# Minibinder designs against ribonuclease VapC

The binder covered a mostly helical surface of the bacterial ribonuclease VapC, where a hydrophobic patch lay beside several acidic side chains.

Target sequence: MKYFLDSNIVIYFIKGKFRKIGEKLEEHEKDIVIPSVVLAELEYGARNSSDYEKTISVYKAFFDLYPTAVFDKKSSVEYGKLRKILSSNGIIIGPNDMMIAATVLANDGTLITHNVEEFSRVEGLLIEDWTTECVVK

Starting binder, 70 residues: QDDLFEKFLRFIKEIAGEFDPYMNERDRRLFRFLIRLLEAFKDNPEYREYIFARMERLLARVERRAKEQQ

Modelled complex:
């Protein structure tokens, strides 16, 4: 199983906000994947920080640990499908979040996010929240 | 506190230098990332302790690999 990180999970881990994230990253070390849209969001976030060079240096070292999943032709098919369903039901999700979800669906992965409410609106998307204590019981 | 942290960081870098021939590329990337985290968050003791523990586990797996290659 491949685990795809959203931008907020990466930020939370780097800032040390939730210890569970680090434990799960270590447990699944070989199965972590970063969507290319997340790289773009974190580049923008670093440019909004008080210290771009310090922030981007940490992000780049983190990105070097894991493969990147590009938003490709298969992802664009999944994007069209999920967007059609959402619009037919009058549901609005951020455009970057739709591209992240499409990337995960195209790769049969699980999305790691704290924004469960928003992403749970995407049919067929497997979701885990690594910021919570044990949720399965 | 800070002096002890800087001494520990220097010590870890020295030990990693001795084990560098036994690190694969994944090990080296993880080590570089953990060092940057420690430097960026040196003033957060709880997170610093987590990073130290992760560093120790990395170095332990490298040490095991070194012993297996002898």
């Amino acid at each position: 199983m491949k685990y795809f990180l959203d931008s907020n999970i990466v930020i939370y881990f780097i800032k040390g906000k939730f210890r569970k994230i680090g434990e799960k990253l270590e447990e699944h070390e070989k199965d972590i994947v970063i969507p290319s849209v997340v790289l773009a969001e974190l580049e923008y976030g670093a440019r909004n920080s008080s210290d771009y060079e310090k922030t981007i240096s940490v992000y780049k070292a983190f990105f070097d640990l894991y493969p990147t999943a590009v938003f490709d032709k298969k992802s664009s098919v999944e994007y069209g499908k999920l967007r059609k369903i959402l619009s037919s039901n009058g549901i609005i999700i951020g455009p970057n979040d739709m591209m992240i979800a499409a990337t995960v669906l195209a790769n049969d992965g699980t999305l790691i996010t704290h924004n469960v409410e928003e992403f749970s609106r995407v049919e067929g998307l497997l979701i885990e929240d690594w910021t919570t204590e044990c949720v399965v019981k | 506190q800070d002096d002890l942290f800087e001494k520990f960081l220097r010590f870890i870098k020295e030990i990693a230098g001795e084990f560098d021939p036994y690190m694969n590329e994944r090990d080296r990337r993880l080590f570089r990332f953990l060092i940057r985290l420690l430097e960026a968050f040196k003033d957060n003791p709880e997170y610093r302790e987590y990073i130290f523990a992760r560093m120790e586990r990395l170095l332990a797996r490298v040490e095991r690999r070194a012993k297996e290659q002898q």

The target's patch included Phe13, Ile14, Ala61, Phe62 and Leu65, with Glu26, Glu29 and Asp64 nearby. The binder's second helix lay across the patch, while its third helix reached the glutamates and the stretch from Phe13 to Arg19. All structures were computed, and the effect of each edit was judged from the predicted interface, without any measurement.

Design 1. Changing binder leucine 30 to glutamate gave a design that ranked far worse than the start. Leu30 had packed against the target's Leu65, and with glutamate there the binder could not be placed with confidence. A negative charge was probably a poor fit against a hydrophobic side chain, particularly with the target's Glu29 close by.

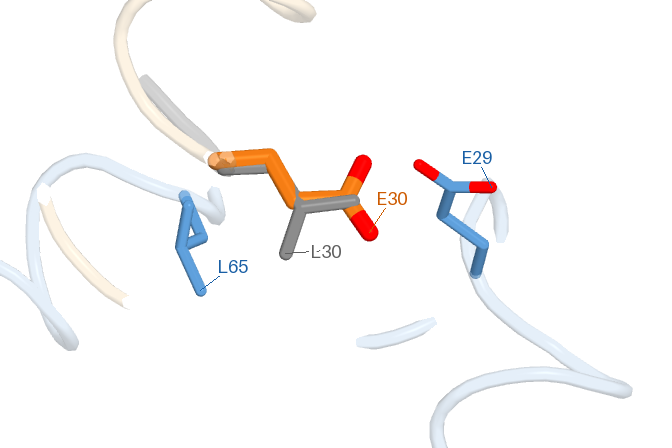
Leucine 30 to glutamate, laid onto the earlier pose near target Glu29 and Leu65, with the old side chain gray, the new one orange and target residues blue. These views use one predicted model apiece and draw its polar contacts as dashes; the text follows the consensus of the predictions, so the two can differ.

Design 2. Binder phenylalanine 33 went to glutamine and glutamate 46 to aspartate, and the pair underperformed the start in silico by a wide margin. Phe33 had sat among the target's Phe13, Ala61, Phe62 and Leu65, whereas binder Glu46 had no steady partner on the target. No reliable pose emerged. Replacing a ring in that hydrophobic cluster with a polar amide was the likelier cause, although neither edit was tested alone.

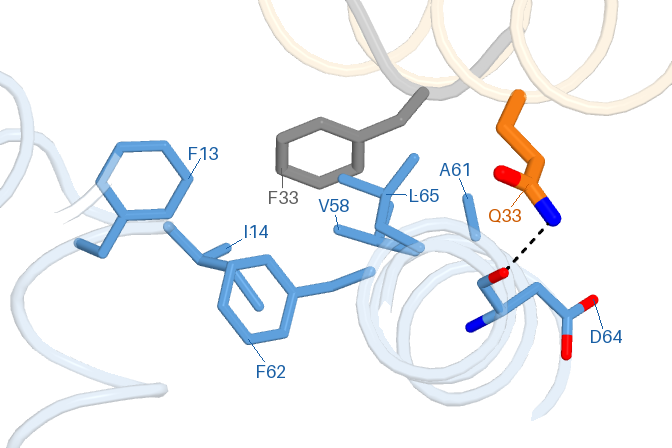
Phenylalanine 33 to glutamine, with target residues including Phe13, Ala61, Phe62 and Leu65.

Design 3. With binder phenylalanine 33 changed to tyrosine and arginine 57 to tryptophan, the design ranked far worse than the start. Its position on the target became uncertain. Tyrosine added a hydroxyl to the ring that had occupied the hydrophobic patch, and tryptophan could not reproduce the salt bridge from binder Arg57 to the target's Glu26. Either change could have been responsible.

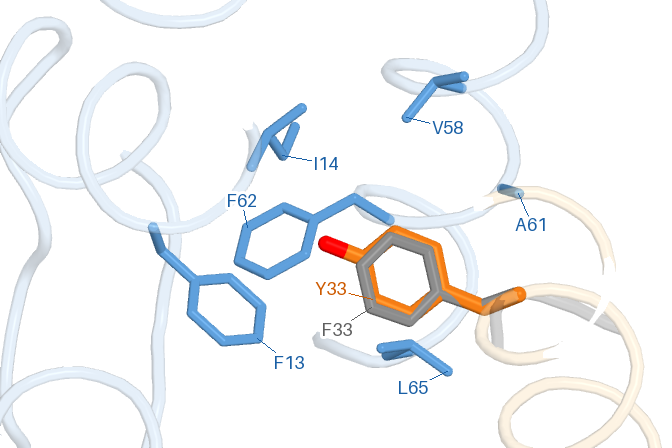
Phenylalanine 33 to tyrosine, laid onto the earlier pose beside target Phe13, Ala61, Phe62 and Leu65.

Design 4. An edit of binder leucine 30 to isoleucine underperformed the start in silico. Where leucine had packed on the target's Leu65, isoleucine only grazed Leu65 and Glu29. Binder Arg26 gained a salt bridge to the target's Glu29 and a hydrogen bond to the Leu65 backbone, but these did not compensate. Since the two side chains are isomers, shape appeared to matter here as well as hydrophobicity.

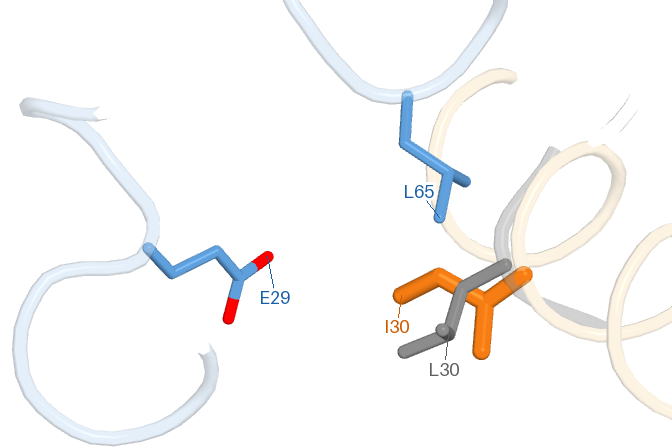
Leucine 30 to isoleucine, next to target Glu29 and Leu65.

Design 5. Binder phenylalanine 33 to glutamine, combined with tyrosine 50 to histidine, ranked far below the start. No dependable binding arrangement was predicted, leaving neither Phe33's contacts with the hydrophobic patch nor Tyr50's packing on the target's Phe13 and Arg19 in evidence. The glutamine was shared with design 2, which cast suspicion on it without clearing the histidine.

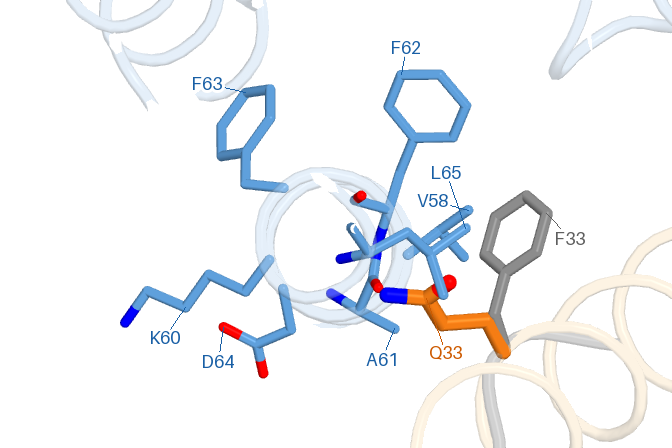
Phenylalanine 33 to glutamine, laid onto the earlier pose near target Ala61, Phe62 and Leu65.

Design 6. Shortening binder leucine 37 to valine produced a design that ranked worse than the start. Leu37 had rested on the target's Ile14, while valine only brushed Ile14 and Val58. Binder Tyr50 also lost its packing on the target's Phe13, though binder Ala40 now met the target's Lys54. Valine seemed too short to fill this part of the interface.

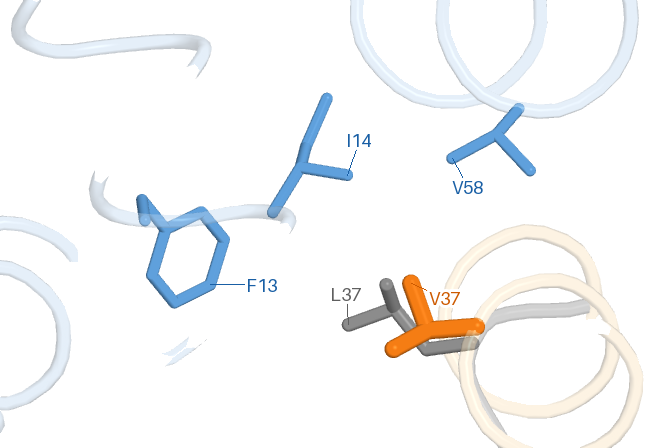
Leucine 37 to valine, with target Phe13, Ile14 and Val58.

Design 7. The edit of binder arginine 29 to glutamine underperformed the start in silico. Glutamine kept the hydrogen bond to the backbone of the target's Asp64 but no longer packed against that residue. Binder Arg57 lost its packing on the target's Glu26, while binder Arg26 gained the same polar contacts as in design 4. A longer, positively charged side chain probably suited the acidic Asp64 better.

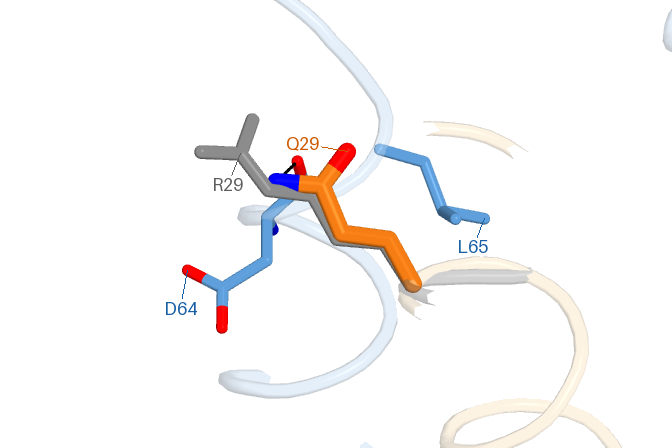
Arginine 29 to glutamine, beside target Asp64 and Leu65.

Design 8. Binder phenylalanine 33 became leucine and leucine 37 became tryptophan, and the result ranked far worse than the start. These positions, a helical turn apart, had covered the target's patch from Leu65 across to Ile14, and the variant found no convincing pose. Both stayed hydrophobic, so moving bulk from one to the other may have spoiled the fit, but their effects could not be separated.

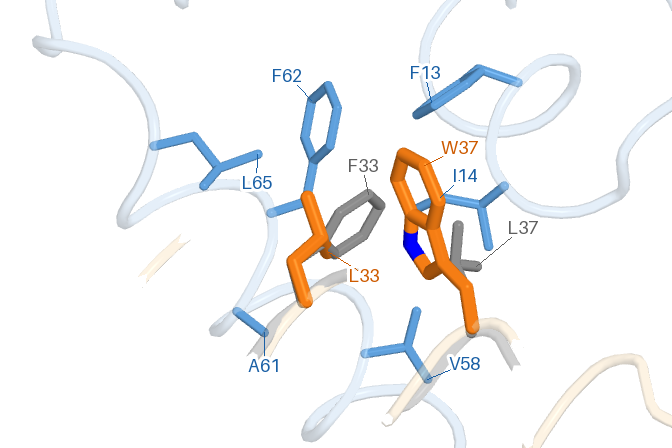
Phenylalanine 33 to leucine and leucine 37 to tryptophan, laid onto the earlier pose near target Phe13, Ile14, Phe62 and Leu65.

Design 9. Changing binder arginine 26 to phenylalanine and arginine 36 to leucine outperformed the start in silico. Arg26 had packed only on the target's Glu29, whereas the ring also reached Leu65 and Tyr66. Leu36 gave up the arginine's hydrogen bonds to the target's Ser57 and lay only lightly against Ser57 and Ala61. Binder Arg54 gained a salt bridge to the target's Glu29. Wider coverage of the hydrophobic patch was a plausible explanation, though neither edit could be credited alone. Both were carried forward in what was now the best design so far.

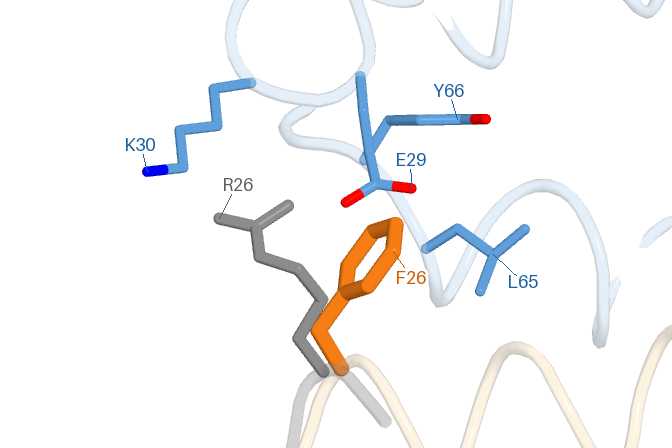
Arginine 26 to phenylalanine, with target Glu29, Leu65 and Tyr66.

Design 10. Binder arginine 57 to glycine ranked far worse than design 9. The arginine had packed on the target's Glu26 and formed a salt bridge with it, and glycine hardly reached it. Binder Arg54 also lost its packing on Glu26, and binder Phe41 and Tyr47 lost contacts with the target's Lys15 and Phe13, respectively. New contacts from binder Ala40 and Tyr50 did not make up for this. Losing the charge pair probably hurt, and glycine's flexibility may also have loosened the third helix.

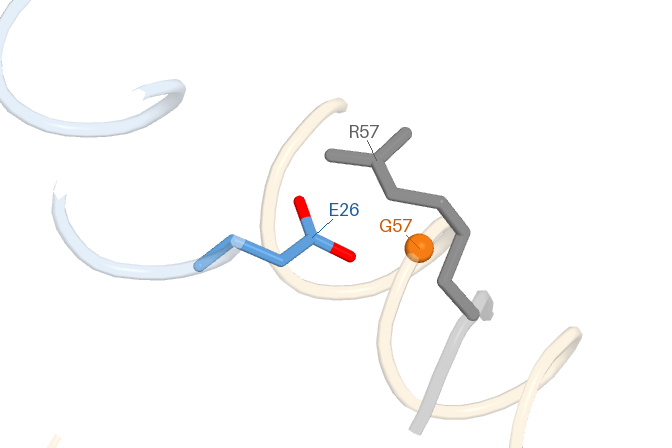
Arginine 57 to glycine, opposite target Glu26.

Design 11. Together, binder arginine 29 to tyrosine and leucine 30 to alanine heavily underperformed design 9 in silico. Tyrosine still packed on the target's Asp64 but lacked the backbone hydrogen bond and the positive charge. Alanine retained only a faint contact with the target's Leu65. Both positions had been sensitive to earlier single edits, so both losses may have contributed.

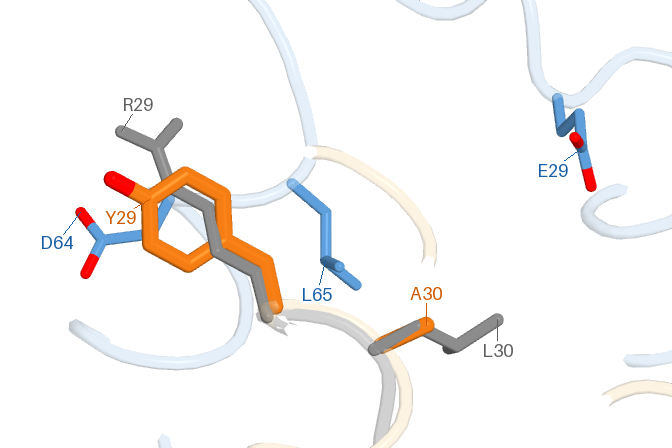
Arginine 29 to tyrosine and leucine 30 to alanine, with target Glu29, Asp64 and Leu65.

Design 12. Swapping binder arginine 32 to lysine left the ranking about level with design 9. Neither side chain held a steady contact with the target, and the charge was conserved, which probably explained the lack of effect. The edit was not kept.

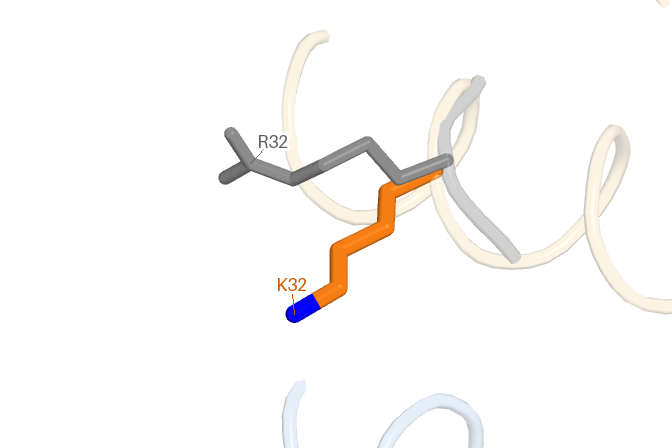
Arginine 32 to lysine, with no target residue near enough to be drawn.

Design 13. With binder phenylalanine 41 changed to asparagine, the design ranked better than design 9. This loop residue had packed on the target's Ile14 and Lys15, and asparagine instead made a hydrogen bond to the Ile14 backbone. Binder Leu37 gained packing on the target's Phe13, and binder Tyr50 packed on the target's Gly22 and hydrogen-bonded to its backbone. Binder Phe33 lost a contact with Ile14. A small polar group apparently suited the available backbone and may have let neighboring residues settle differently. The edit was kept, making this the best design so far.

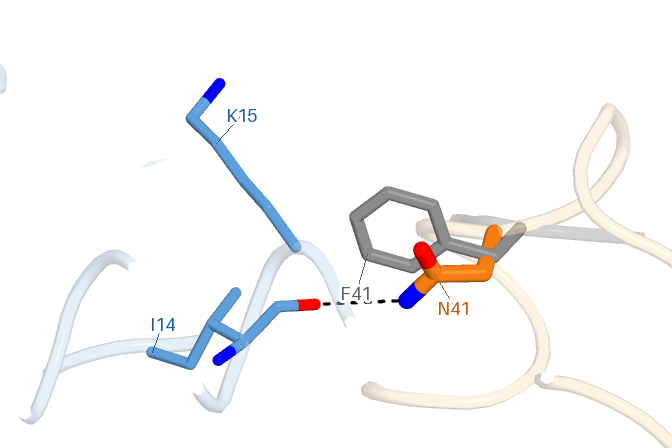
Phenylalanine 41 to asparagine, beside target Ile14 and Lys15.

Design 14. Binder phenylalanine 26 to histidine ranked about the same as design 13. Histidine still packed on the target's Glu29 and Leu65, and it traded the Tyr66 contact for a hydrogen bond to Glu29. The exchange seemed roughly even, suggesting that either ring could serve at this partly polar edge. Phenylalanine stayed.

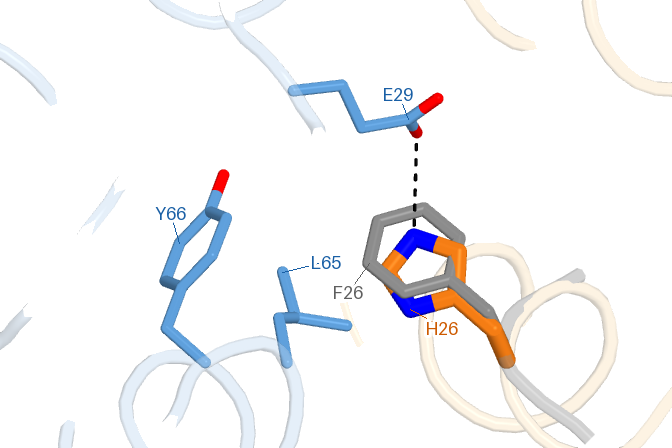
Phenylalanine 26 to histidine, with target Glu29, Leu65 and Tyr66.

Design 15. Binder arginine 29 to lysine and tyrosine 47 to histidine together matched design 13 in silico, more or less. Lysine preserved both the packing and the backbone hydrogen bond at the target's Asp64. Histidine kept the hydrogen bond to the backbone of the target's Phe13 and the contact with Gly16, but packed on Phe13 in place of Lys15. Binder Asn44 gained a hydrogen bond to the Lys15 backbone, and binder Tyr50 regained packing on Phe13. Each replacement appeared to do its predecessor's job, and neither was adopted.

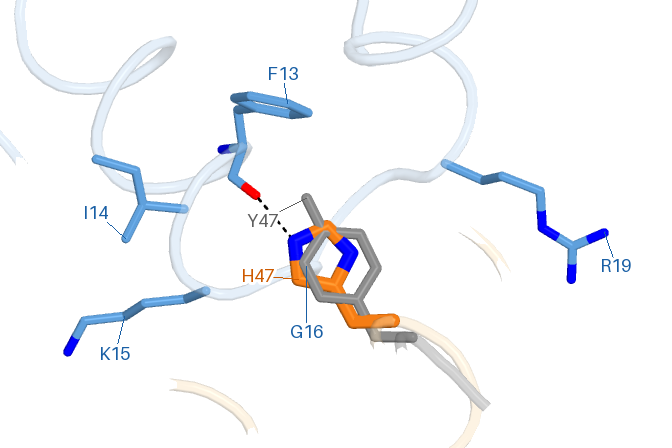
Tyrosine 47 to histidine, with target Phe13, Lys15 and Gly16.

Design 16. The edit of binder arginine 32 to lysine, this time made on design 13, brought no real change in rank. Arginine had just skimmed the target's Ala61, and lysine had no lasting contact. So marginal a contact apparently counted for little, and arginine remained.

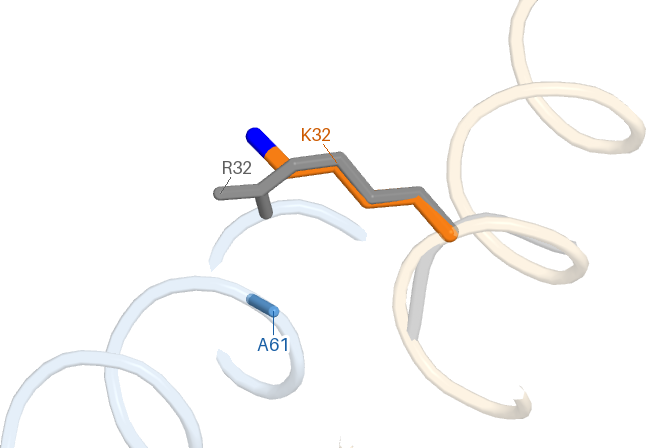
Arginine 32 to lysine, near target Ala61.

Design 17. On its own, binder arginine 29 to lysine ranked level with design 13. Lysine again packed on the target's Asp64 and hydrogen-bonded to its backbone. Set beside the glutamine of design 7, this suggested that length and positive charge mattered more than arginine's particular end group. The best design so far was unchanged.

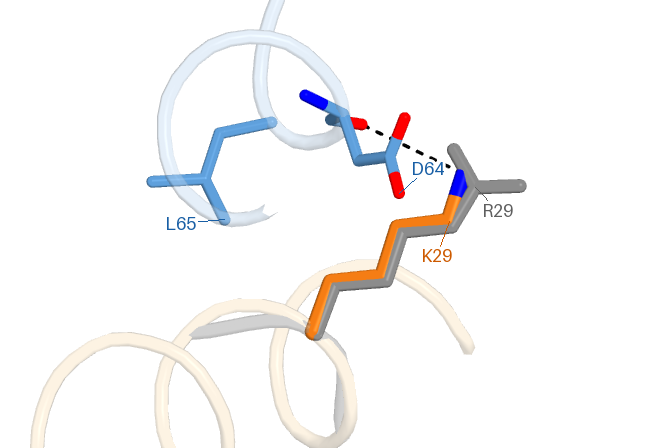
Arginine 29 to lysine, beside target Asp64 and Leu65.

Design 18. Changing binder glycine 17 to alanine and tyrosine 47 to histidine performed about as well in silico as design 13. Position 17, in the binder's first helix, had no steady target contact before or after. Histidine repeated its behavior from design 15, holding the backbone of the target's Phe13 and packing on Phe13 and Gly16, with the same gains at binder Asn44 and Tyr50. Neither edit was carried forward.

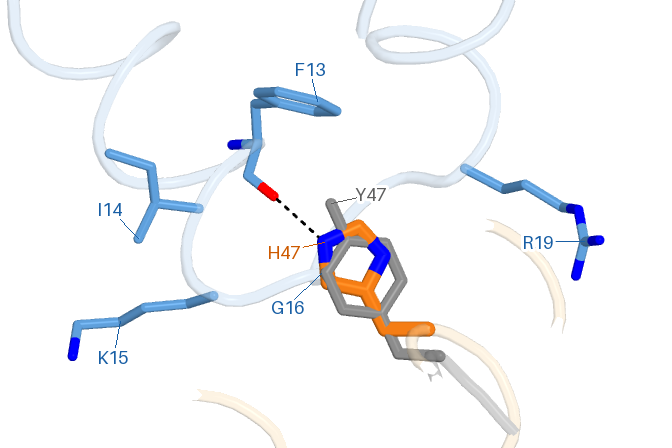
Tyrosine 47 to histidine, near target Phe13, Ile14, Lys15 and Gly16.

Design 13 was the best overall, carrying arginine 26 to phenylalanine, arginine 36 to leucine and phenylalanine 41 to asparagine. It ranked far better than the start, and its interface was predicted with confidence.

Final binder: QDDLFEKFLRFIKEIAGEFDPYMNEFDRRLFRFLILLLEANKDNPEYREYIFARMERLLARVERRAKEQQ

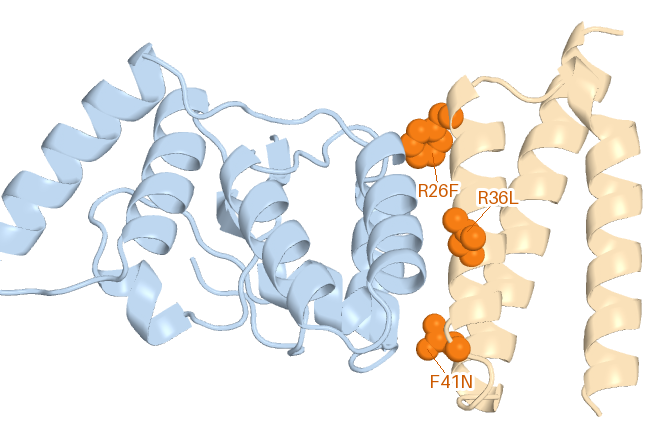
The whole final complex, with the target pale blue, the binder pale orange and side chains that differ from the start as orange spheres.

Against this target, the predictions favored a closely fitted hydrophobic center: binder Leu30 on the target's Leu65, binder Phe33 among the target's Phe13, Ala61, Phe62 and Leu65, and binder Leu37 on the target's Phe13 and Ile14. They argued against charge or a different shape at binder position 30 and against a shorter side chain at 37. Every design that replaced Phe33 ranked far worse, although each also carried another edit.

Around that center, the predictions favored positive side chains facing the target's acids. Arginine or lysine at binder position 29 suited the target's Asp64, while binder Arg54, Arg57 and Arg61 paired with the target's Glu26 and Glu29. Glutamine at binder position 29 and glycine at 57 were substitutions to avoid. At the edges, the favored choices were phenylalanine or histidine at binder position 26 (tested with leucine at 36), asparagine at 41 for the backbone of the target's Ile14, and a hydrogen-bonding ring, tyrosine or histidine, at 47 for the backbone of the target's Phe13.